# Designing a minibinder for a molybdopterin synthase sulfur carrier

The target is the molybdopterin synthase sulfur carrier subunit from Haladaptataceae.

Target sequence: MDKPTFDGGAHFRHVPVGDDMRLTVYGPLRSATGEKTVSMAFDGGTVEDALAAFVERYPRAETQLFDDDGSLRTSARISVNGERVEVDDACPADAEVTVFPAVQGGRTDGQGRPTDG

Starting binder sequence: SEEMKRQVIAVARAHLAEPDADAPELGFIMELLGPYVESERSRRLMREIKEKIERMRELEAREGSLSEEERRELERLREEIKRLYYEIARILEQ

Modelled complex:
């Protein structure tokens, strides 16, 4: 299912920024990036690869997305091109990615637990 | 749990405070609060929010070509959705 991309068809047949992954981030992740939407180079791969690239550029995002054992926090939500995805799913180099941090990624109250008793 | 509920409401309020909250963010608040919405009144408010978010999503898909009237509609939807969510949060905090 094709959706209109950024290119609209008015340019050279090339997507003007088609090589960049675009991430829209929410909540405390906006503090890590300084912006709601960022673009960054990405060679394609899995969602896990995309998030690793994101954290490499924005290290303050790491604890908001990943547990101490390196796995994505269960309540984090990732979408690629409008579809909810898991870490092993494909992520194209020019994906539109949305990233919501885990609830425990909220900053002001200290640490959440995986389950709250 | 009561603490988790309180934390989730606080996170939801932080998202609601963003002046430029978009349809994906407003939809995420629905996912955050959904497990705690139990009363018929709050469920009715959530259904109204869902409808407004869908309209907002349609407008945002055409963001570069919105008329002035459509831009005003987008702003009104954002304000209306936030007001409804604040009412739900009030219900949940009781």
């Amino acid at each position: 299912m094709d959706k209109p991309t950024f290119d609209g068809g008015a340019h050279f047949r090339h997507v003007p920024v088609g090589d960049d992954m675009r991430l829209t981030v929410y909540g405390p992740l906006r503090s890590a990036t300084g912006e709601k939407t960022v673009s960054m180079a990405f060679d394609g791969g899995t969602v896990e690869d995309a998030l690793a690239a994101f954290v490499e550029r924005y290290p303050r995002a790491e604890t908001q997305l990943f547990d101490d054992d390196g796995s994505l926090r269960t309540s984090a939500r990732i979408s690629v091109n409008g579809e909810r995805v898991e870490v092993d799913d494909a992520c194209p180099a020019d994906a539109e990615v949305t990233v919501f941090p885990a609830v425990q990624g909220g900053r002001t109250d200290g640490q959440g637990r995986p389950t709250d008793g | 749990s009561e603490e988790m509920k309180r934390q989730v409401i606080a996170v939801a309020r932080a998202h609601l405070a963003e002046p430029d909250a978009d349809a994906p963010e407003l939809g995420f608040i629905m996912e955050l609060l959904g497990p705690y919405v139990e009363s018929e009144r709050s469920r009715r408010l959530m259904r109204e929010i869902k409808e407004k978010i869908e309209r907002m999503r349609e407008l945002e898909a055409r963001e570069g070509s919105l008329s002035e009237e459509e831009r005003r509609e987008l702003e009104r939807l954002r304000e209306e959705i936030k007001r409804l969510y604040y009412e739900i949060a009030r219900i949940l905090e009781q």

All structures and binding effects here are model predictions, so experiments might show something different.

## Contacts around target V103, Y26 and R77

What is the verdict on binder changes Q7M/V11K/E31M: tighter, looser or the same predicted binding?

Prediction: Looser. In the starting design, binder Q7 rests against target V103, V11 grazes it, and E31 forms a salt bridge with target R77. The variant cannot be placed reliably. Losing that charge pair or putting lysine beside a nonpolar valine may contribute. The starting design remains the parent, on which new changes are made.

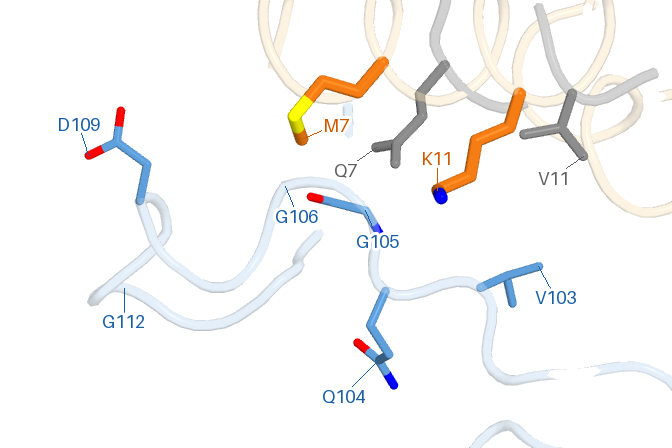
V11K and Q7M near target V103 and Q104, with old side chains gray, new ones orange and target residues blue. Each close-up shows one of several predicted models, with close polar atoms joined by dashes; some don't hold up in repeat predictions, and the text doesn't count them.

How does S1A/D22A/E25R affect the binder's modelled recognition of the target?

Prediction: Recognition suffers. Binder D22 hydrogen-bonds to target Y26 and pairs with target K36, while binder E25 lies against the same tyrosine. Binder S1 has no lasting contact. No dependable complex emerges, perhaps because removing one acid and reversing the charge of another suits this basic patch poorly.

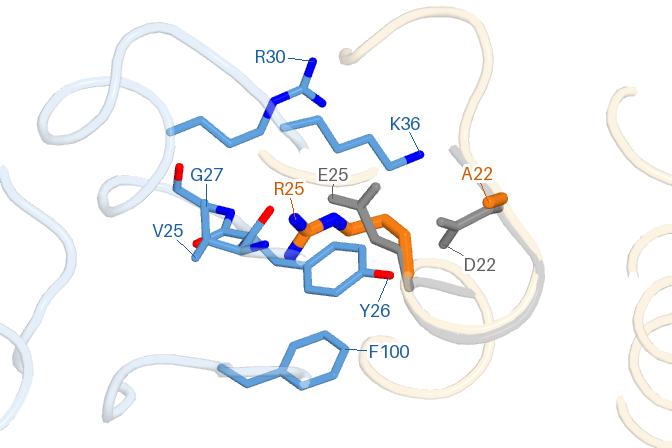
E25R and D22A overlaid on the parent's pose, near target Y26, R30 and K36.

Is the M4R/E25Y/F28W variant expected to keep, gain or lose binding?

Prediction: Likely to lose binding. In the parent, M4 brushes target Q104, E25 meets target Y26, and F28 sits against target R77 and F100. Larger aromatic side chains might crowd the latter two sites, but the variant's placement is too uncertain to tell.

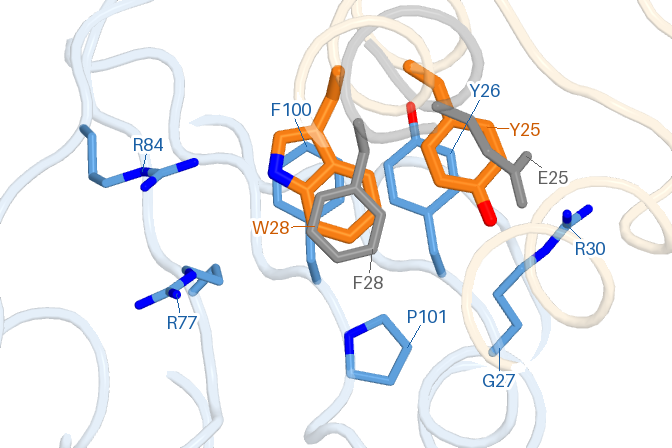
F28W and E25Y with target Y26, R30, R77 and F100.

Is D20M/F28R/L32V enhancing, neutral or detrimental for computed affinity?

Prediction: Strongly detrimental. Binder D20 forms a salt bridge with target R30 and a backbone hydrogen bond with target K36, and binder L32 skims target V103. The variant finds no convincing fit. Methionine cannot keep the salt bridge, and arginine in place of binder F28 may repel target R77.

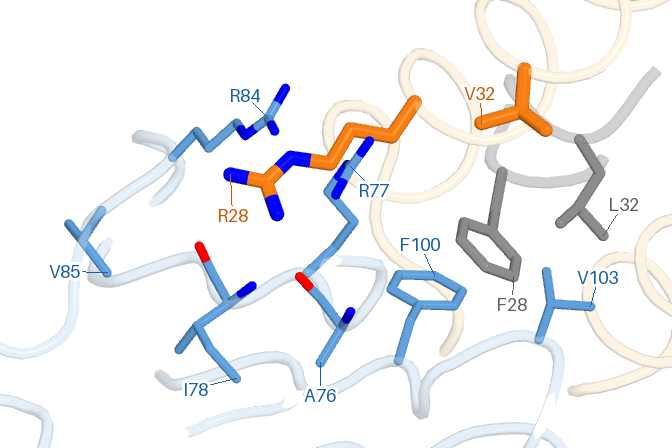
F28R and L32V overlaid on the parent's pose, near target R77, F100 and V103.

## The binder's first helix and the loop after it

Does M4R/Q7N/E18D weaken or strengthen the binder's predicted grip?

Prediction: Weakens it. Binder Q7, against target V103, and binder E18, paired with target R30, each become one carbon shorter, while position 4 gains a charge. Reduced reach could matter, although without a trustworthy complex the cause stays open.

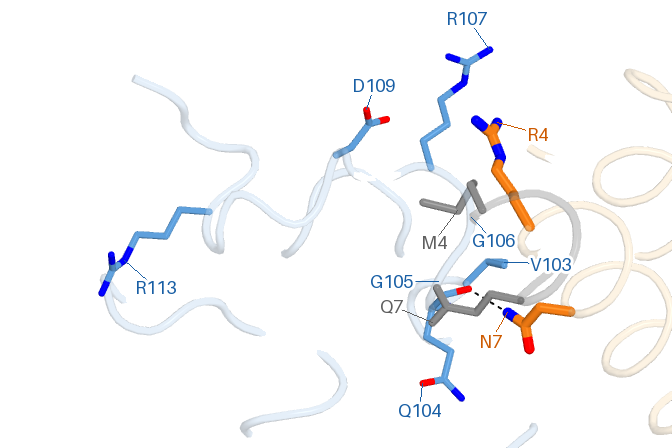
M4R and Q7N near target V103, Q104 and G105.

Should we expect tighter, looser or the same binding from Q7E/E18Q/I49V?

Prediction: Looser. The changes put an acid beside target V103 and neutralise a partner of target R30. Binder I49, in the third helix, has no regular target contact. The variant's position is unresolved, and the effects of the three changes cannot be separated.

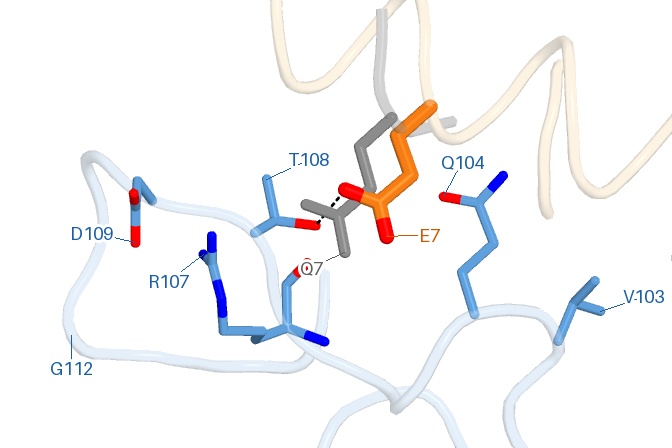
Q7E with target V103, Q104 and R107.

What does A14E/E18Y/E48R do to predicted recognition of the target?

Prediction: Recognition improves greatly. Binder A14 has no stable contact, whereas E14 lies against target P28. Binder Y18 trades the old salt bridge for packing across target G27, P28 and R30. Position 48 makes no lasting contact before or after. The binder also shifts, and its H15 and E25 gain hydrogen bonds to the backbone of target G27.

A flat aromatic ring suits the surfaces of glycine, proline and arginine, so tyrosine plausibly helps seat the binder, though no variant isolates it. All three changes carry forward into the new parent.

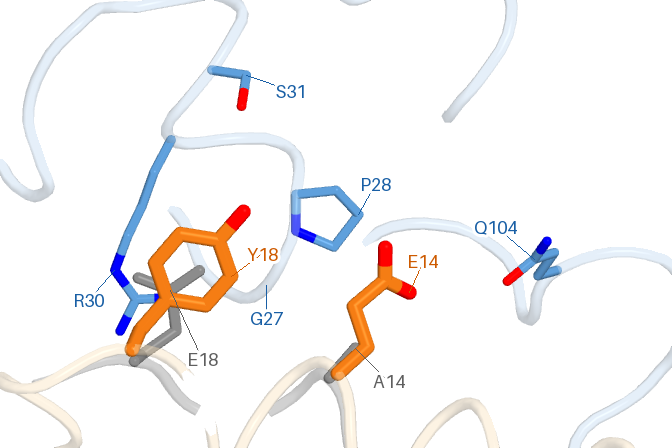
E18Y and A14E near target G27, P28 and R30, with the old binder overlaid on the new pose.

Would M4L/Q7N/V11F be expected to keep, gain or lose binding?

Prediction: Likely to lose much of its binding. Binder N7 replaces glancing contacts with a hydrogen bond to the backbone of target Q104. Binder F11 reaches target P101, A102 and V103, where valine meets only V103, and position 4 stays unengaged. However, binder Y18 loses its contact with target P28. The local gains may come at the expense of the neighbouring fit.

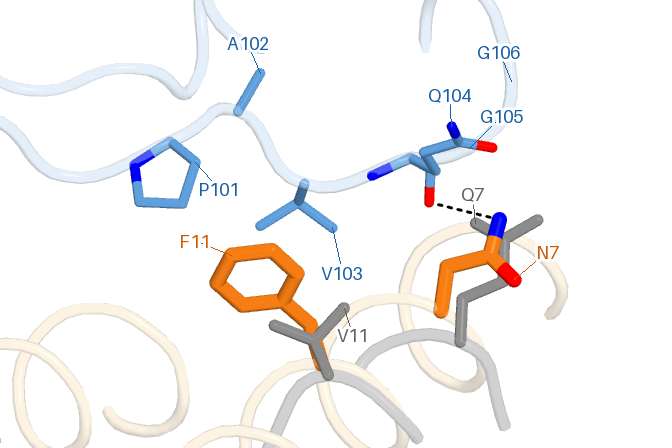
Q7N and V11F with target P101, A102, V103 and Q104.

## Contacts around target R77, R30 and K36

How would you classify the modelled effect of M4H/F28L/E31N on affinity: enhancing, neutral or detrimental?

Prediction: Highly detrimental. Binder M4 has no persistent contact, but F28 and E31 both engage target R77, one through its ring and one through its charge. The variant has no well-defined bound position, possibly because it gives up both ways of holding that arginine.

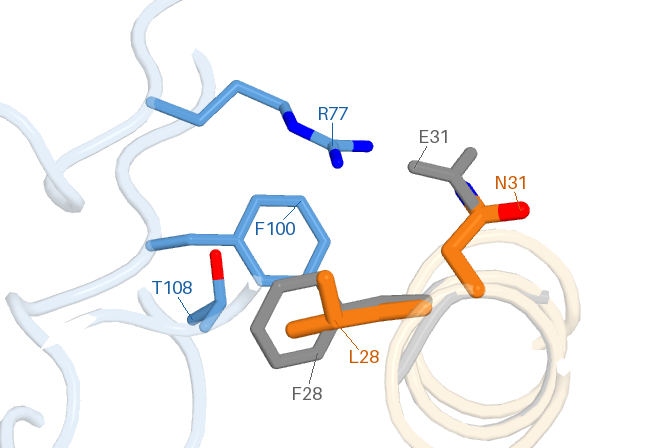
F28L and E31N overlaid on the parent's pose, beside target R77 and F100.

Is S1Q/M4Y/Y18Q predicted to weaken or strengthen the grip?

Prediction: Weakens it sharply. Of these binder positions, only Y18 consistently touches the target, at G27, P28 and R30. The variant yields no reliable complex. Loss of the ring is the likeliest explanation, since glutamine offers less flat surface, although the other changes could contribute.

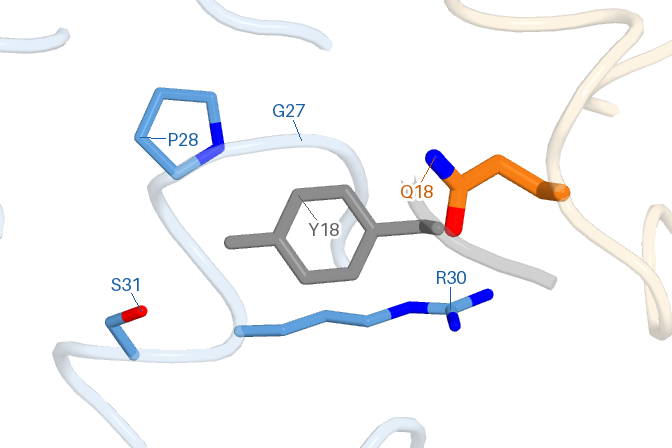
Y18Q with target G27, P28, R30 and S31.

What is the call on E14R/E25M/E31T: tighter, looser or the same computed binding?

Prediction: Much looser. In this parent, E25 touches target Y26, bonds to the target G27 backbone and pairs with target R30. Binder E14 meets target P28, and binder E31 pairs with target R77. Removing three acids while adding arginine probably spoils the charge match, and the variant's placement is uncertain.

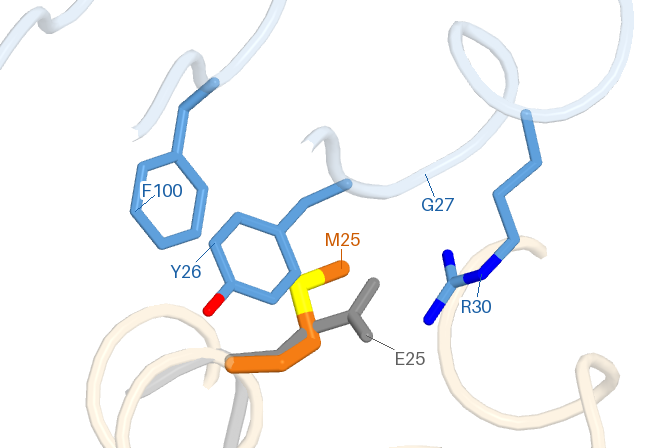
E25M overlaid on the parent's pose, near target Y26, G27 and R30.

How well is the binder expected to recognise the target after Y18F/D22E/E25D?

Prediction: Recognition suffers badly. The ring facing target P28 loses its hydroxyl, the acid paired with target K36 lengthens, and the acid bonded to target G27 shortens. Although each change is conservative, no credible arrangement results. This suggests that precise geometry matters as well as charge.

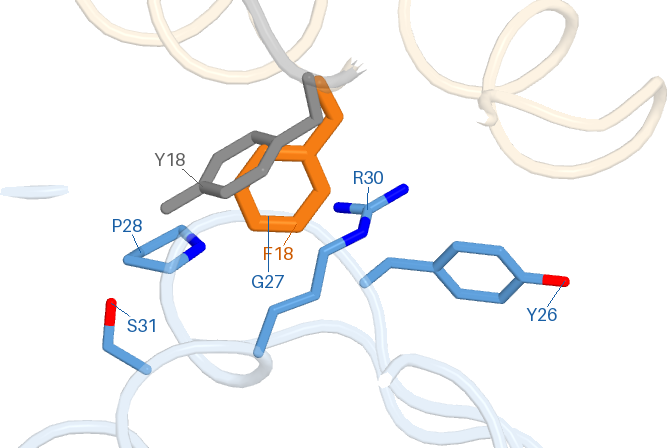
Y18F overlaid on the parent's pose, near target P28, R30 and S31.

Is V8L/D22P/L32F predicted to keep, gain or lose binding?

Prediction: Likely to lose a great deal. Binder V8 has no regular contact and L32 only grazes target V103, whereas D22 holds target Y26 and K36. Proline removes the acid and restricts the loop backbone, which may explain why the variant has no clear fit. Added bulk at the other positions could also interfere.

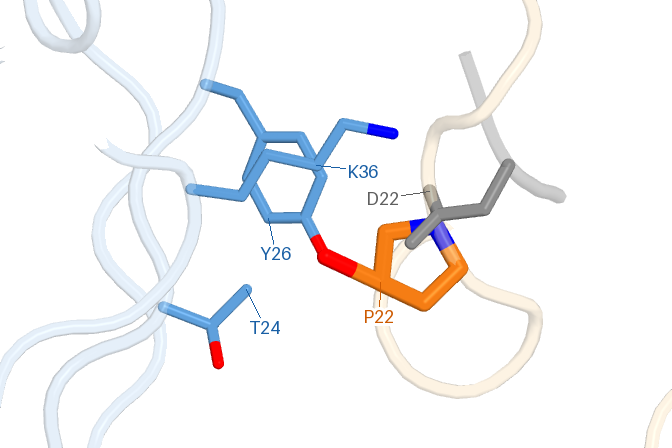
D22P with target T24, Y26 and K36.

## The rim of the interface

For predicted affinity, is V11S/P24A/L32Q enhancing, neutral or detrimental?

Prediction: Enhancing. Binder S11 rests against target V103 as valine does, A24 keeps a light touch on target Y26 and F100, and Q32 still just brushes target V103. The binder shifts, but these unchanged partners do not explain the gain. The variant becomes the parent, with all three changes kept.

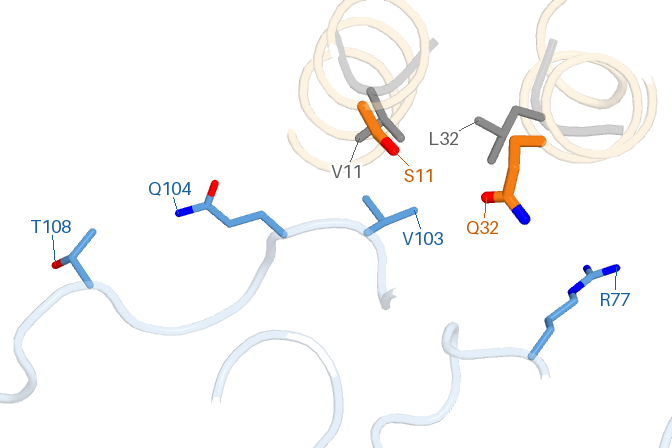
V11S and L32Q near target R77, V103 and Q104.

Would A17Q/G27E/E51R weaken or strengthen the modelled grip?

Prediction: Neither, the grip is essentially unchanged. None of these binder positions holds a lasting target contact before or after, which probably explains their tolerance. The parent is retained.

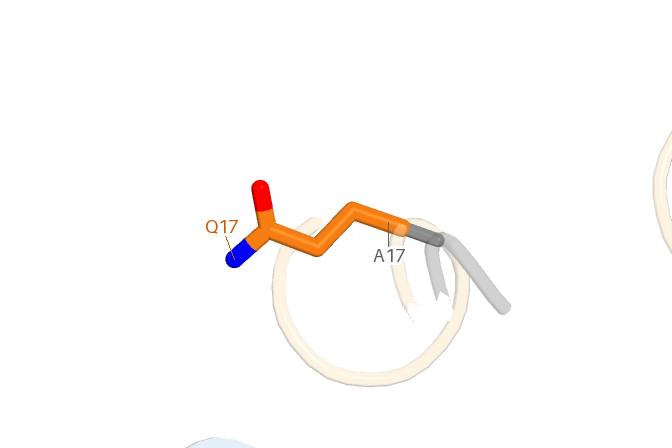
A17Q, with no target residue close enough to be drawn.

## Residues facing target Y26, P28 and V103

Does H15F/A21W/D22W give tighter, looser or the same predicted binding?

Prediction: Far looser. Binder H15 nestles against target Y26, G27 and P101 and hydrogen-bonds to the G27 backbone, which a phenylalanine side chain cannot do. Tryptophans replace binder A21, at the edge of target R30, and binder D22, the partner of target Y26 and K36. Lost polar contacts and crowding may both account for the lack of a dependable complex.

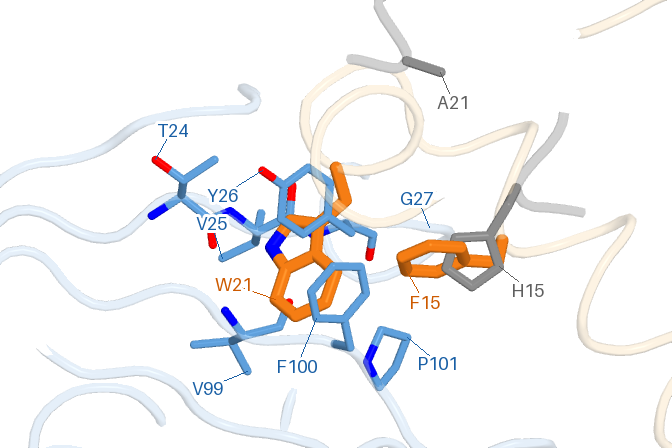
H15F and A21W overlaid on the parent's pose, near target Y26, G27 and P101.

What effect does E14F/Y18W/F28P have on computed recognition?

Prediction: Recognition suffers severely. Binder E14 and Y18 both cover target P28, and Y18 now also hydrogen-bonds to target S31. Larger rings may not fit there. Proline removes the ring against target R77 and F100 and could distort the binder's second helix. How the variant would sit is unresolved.

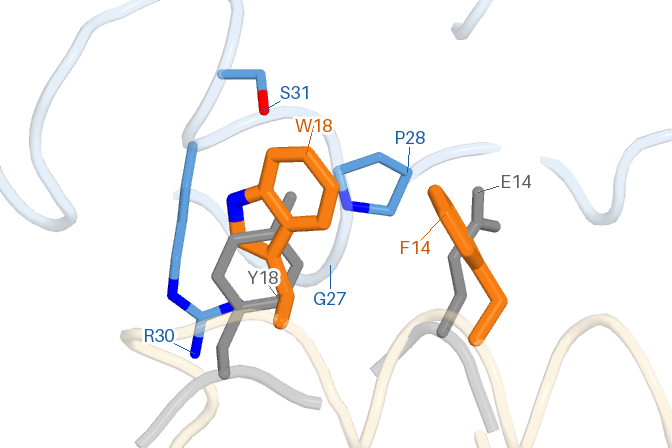
Y18W and E14F overlaid on the parent's pose, near target P28, R30 and S31.

Should E14S/E25R/F28I be expected to keep, gain or lose binding?

Prediction: Likely to lose heavily. Serine offers less surface to target P28, and isoleucine offers no ring to target R77 and F100. Arginine at binder position 25 could turn the salt bridge with target R30 into repulsion. These remain inferences, as the variant cannot be positioned with confidence.

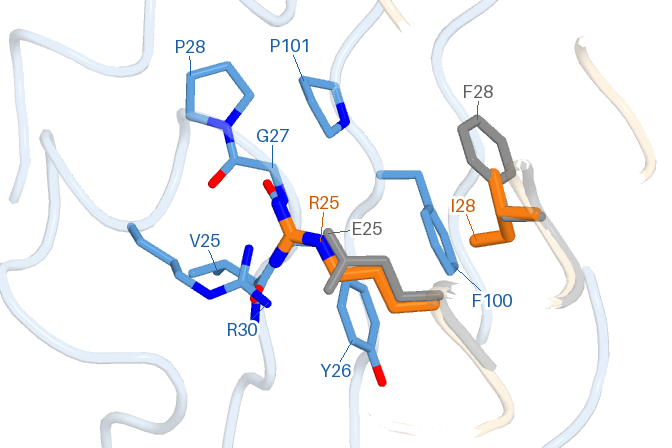
E25R and F28I overlaid on the parent's pose, near target Y26, R30 and F100.

Which describes the expected effect of S11R/I49V/Y86F on affinity: enhancing, neutral or detrimental?

Prediction: Detrimental. Binder R11 keeps serine's contact with target V103, positions 49 and 86 remain unengaged, and the binder shifts. A long, charged side chain may be awkward beside valine, but the contacts give no clear cause. The parent stays.

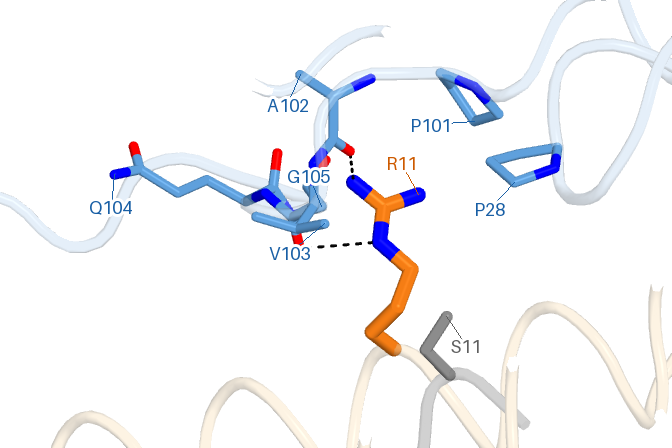
S11R with target P101, V103 and Q104.

## What this target wants from a binder

The best design carries V11S/A14E/E18Y/P24A/L32Q/E48R. It is predicted to bind far better than the starting design, with a confidently modelled interface.

Final binder sequence: SEEMKRQVIASAREHLAYPDADAAELGFIMEQLGPYVESERSRRLMRRIKEKIERMRELEAREGSLSEEERRELERLREEIKRLYYEIARILEQ

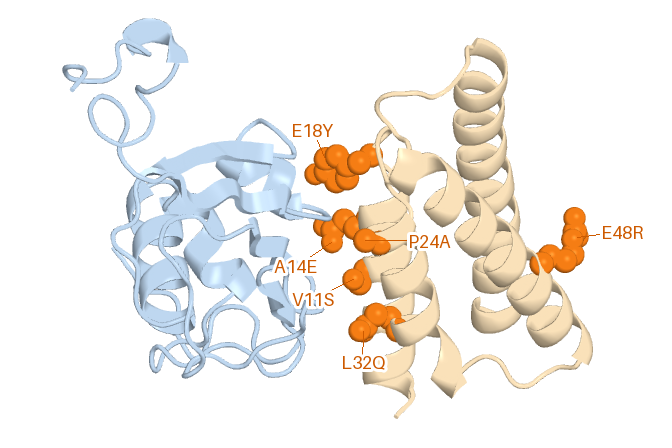
The final complex, with the target pale blue, the binder pale orange and side chains that differ from the start as orange spheres.

The predictions favor close coverage of the target stretch from Y26 to S31. On the binder, that means glutamate at 14 against target P28, histidine at 15 bonded to the target G27 backbone, and tyrosine at 18 lying across target G27, P28 and R30 while bonding to S31.

They also favor acids facing the target's basic residues: binder D20 and E25 for target R30, binder D22 for target K36, and binder E31 for target R77. Phenylalanine at binder position 28 supplies a ring against target R77 and F100. Beside target V103, small serine is accommodated at binder position 11, whereas variants with lysine, phenylalanine or arginine there all fare worse.

The predictions argue against removing or reversing the acids at binder positions 20, 22, 25 and 31, replacing H15, Y18 or F28, and putting proline at these contacts. Even similar side chains may fit poorly. Because the changes come in groups, these preferences are inferred from combinations and remain unproven for any single residue.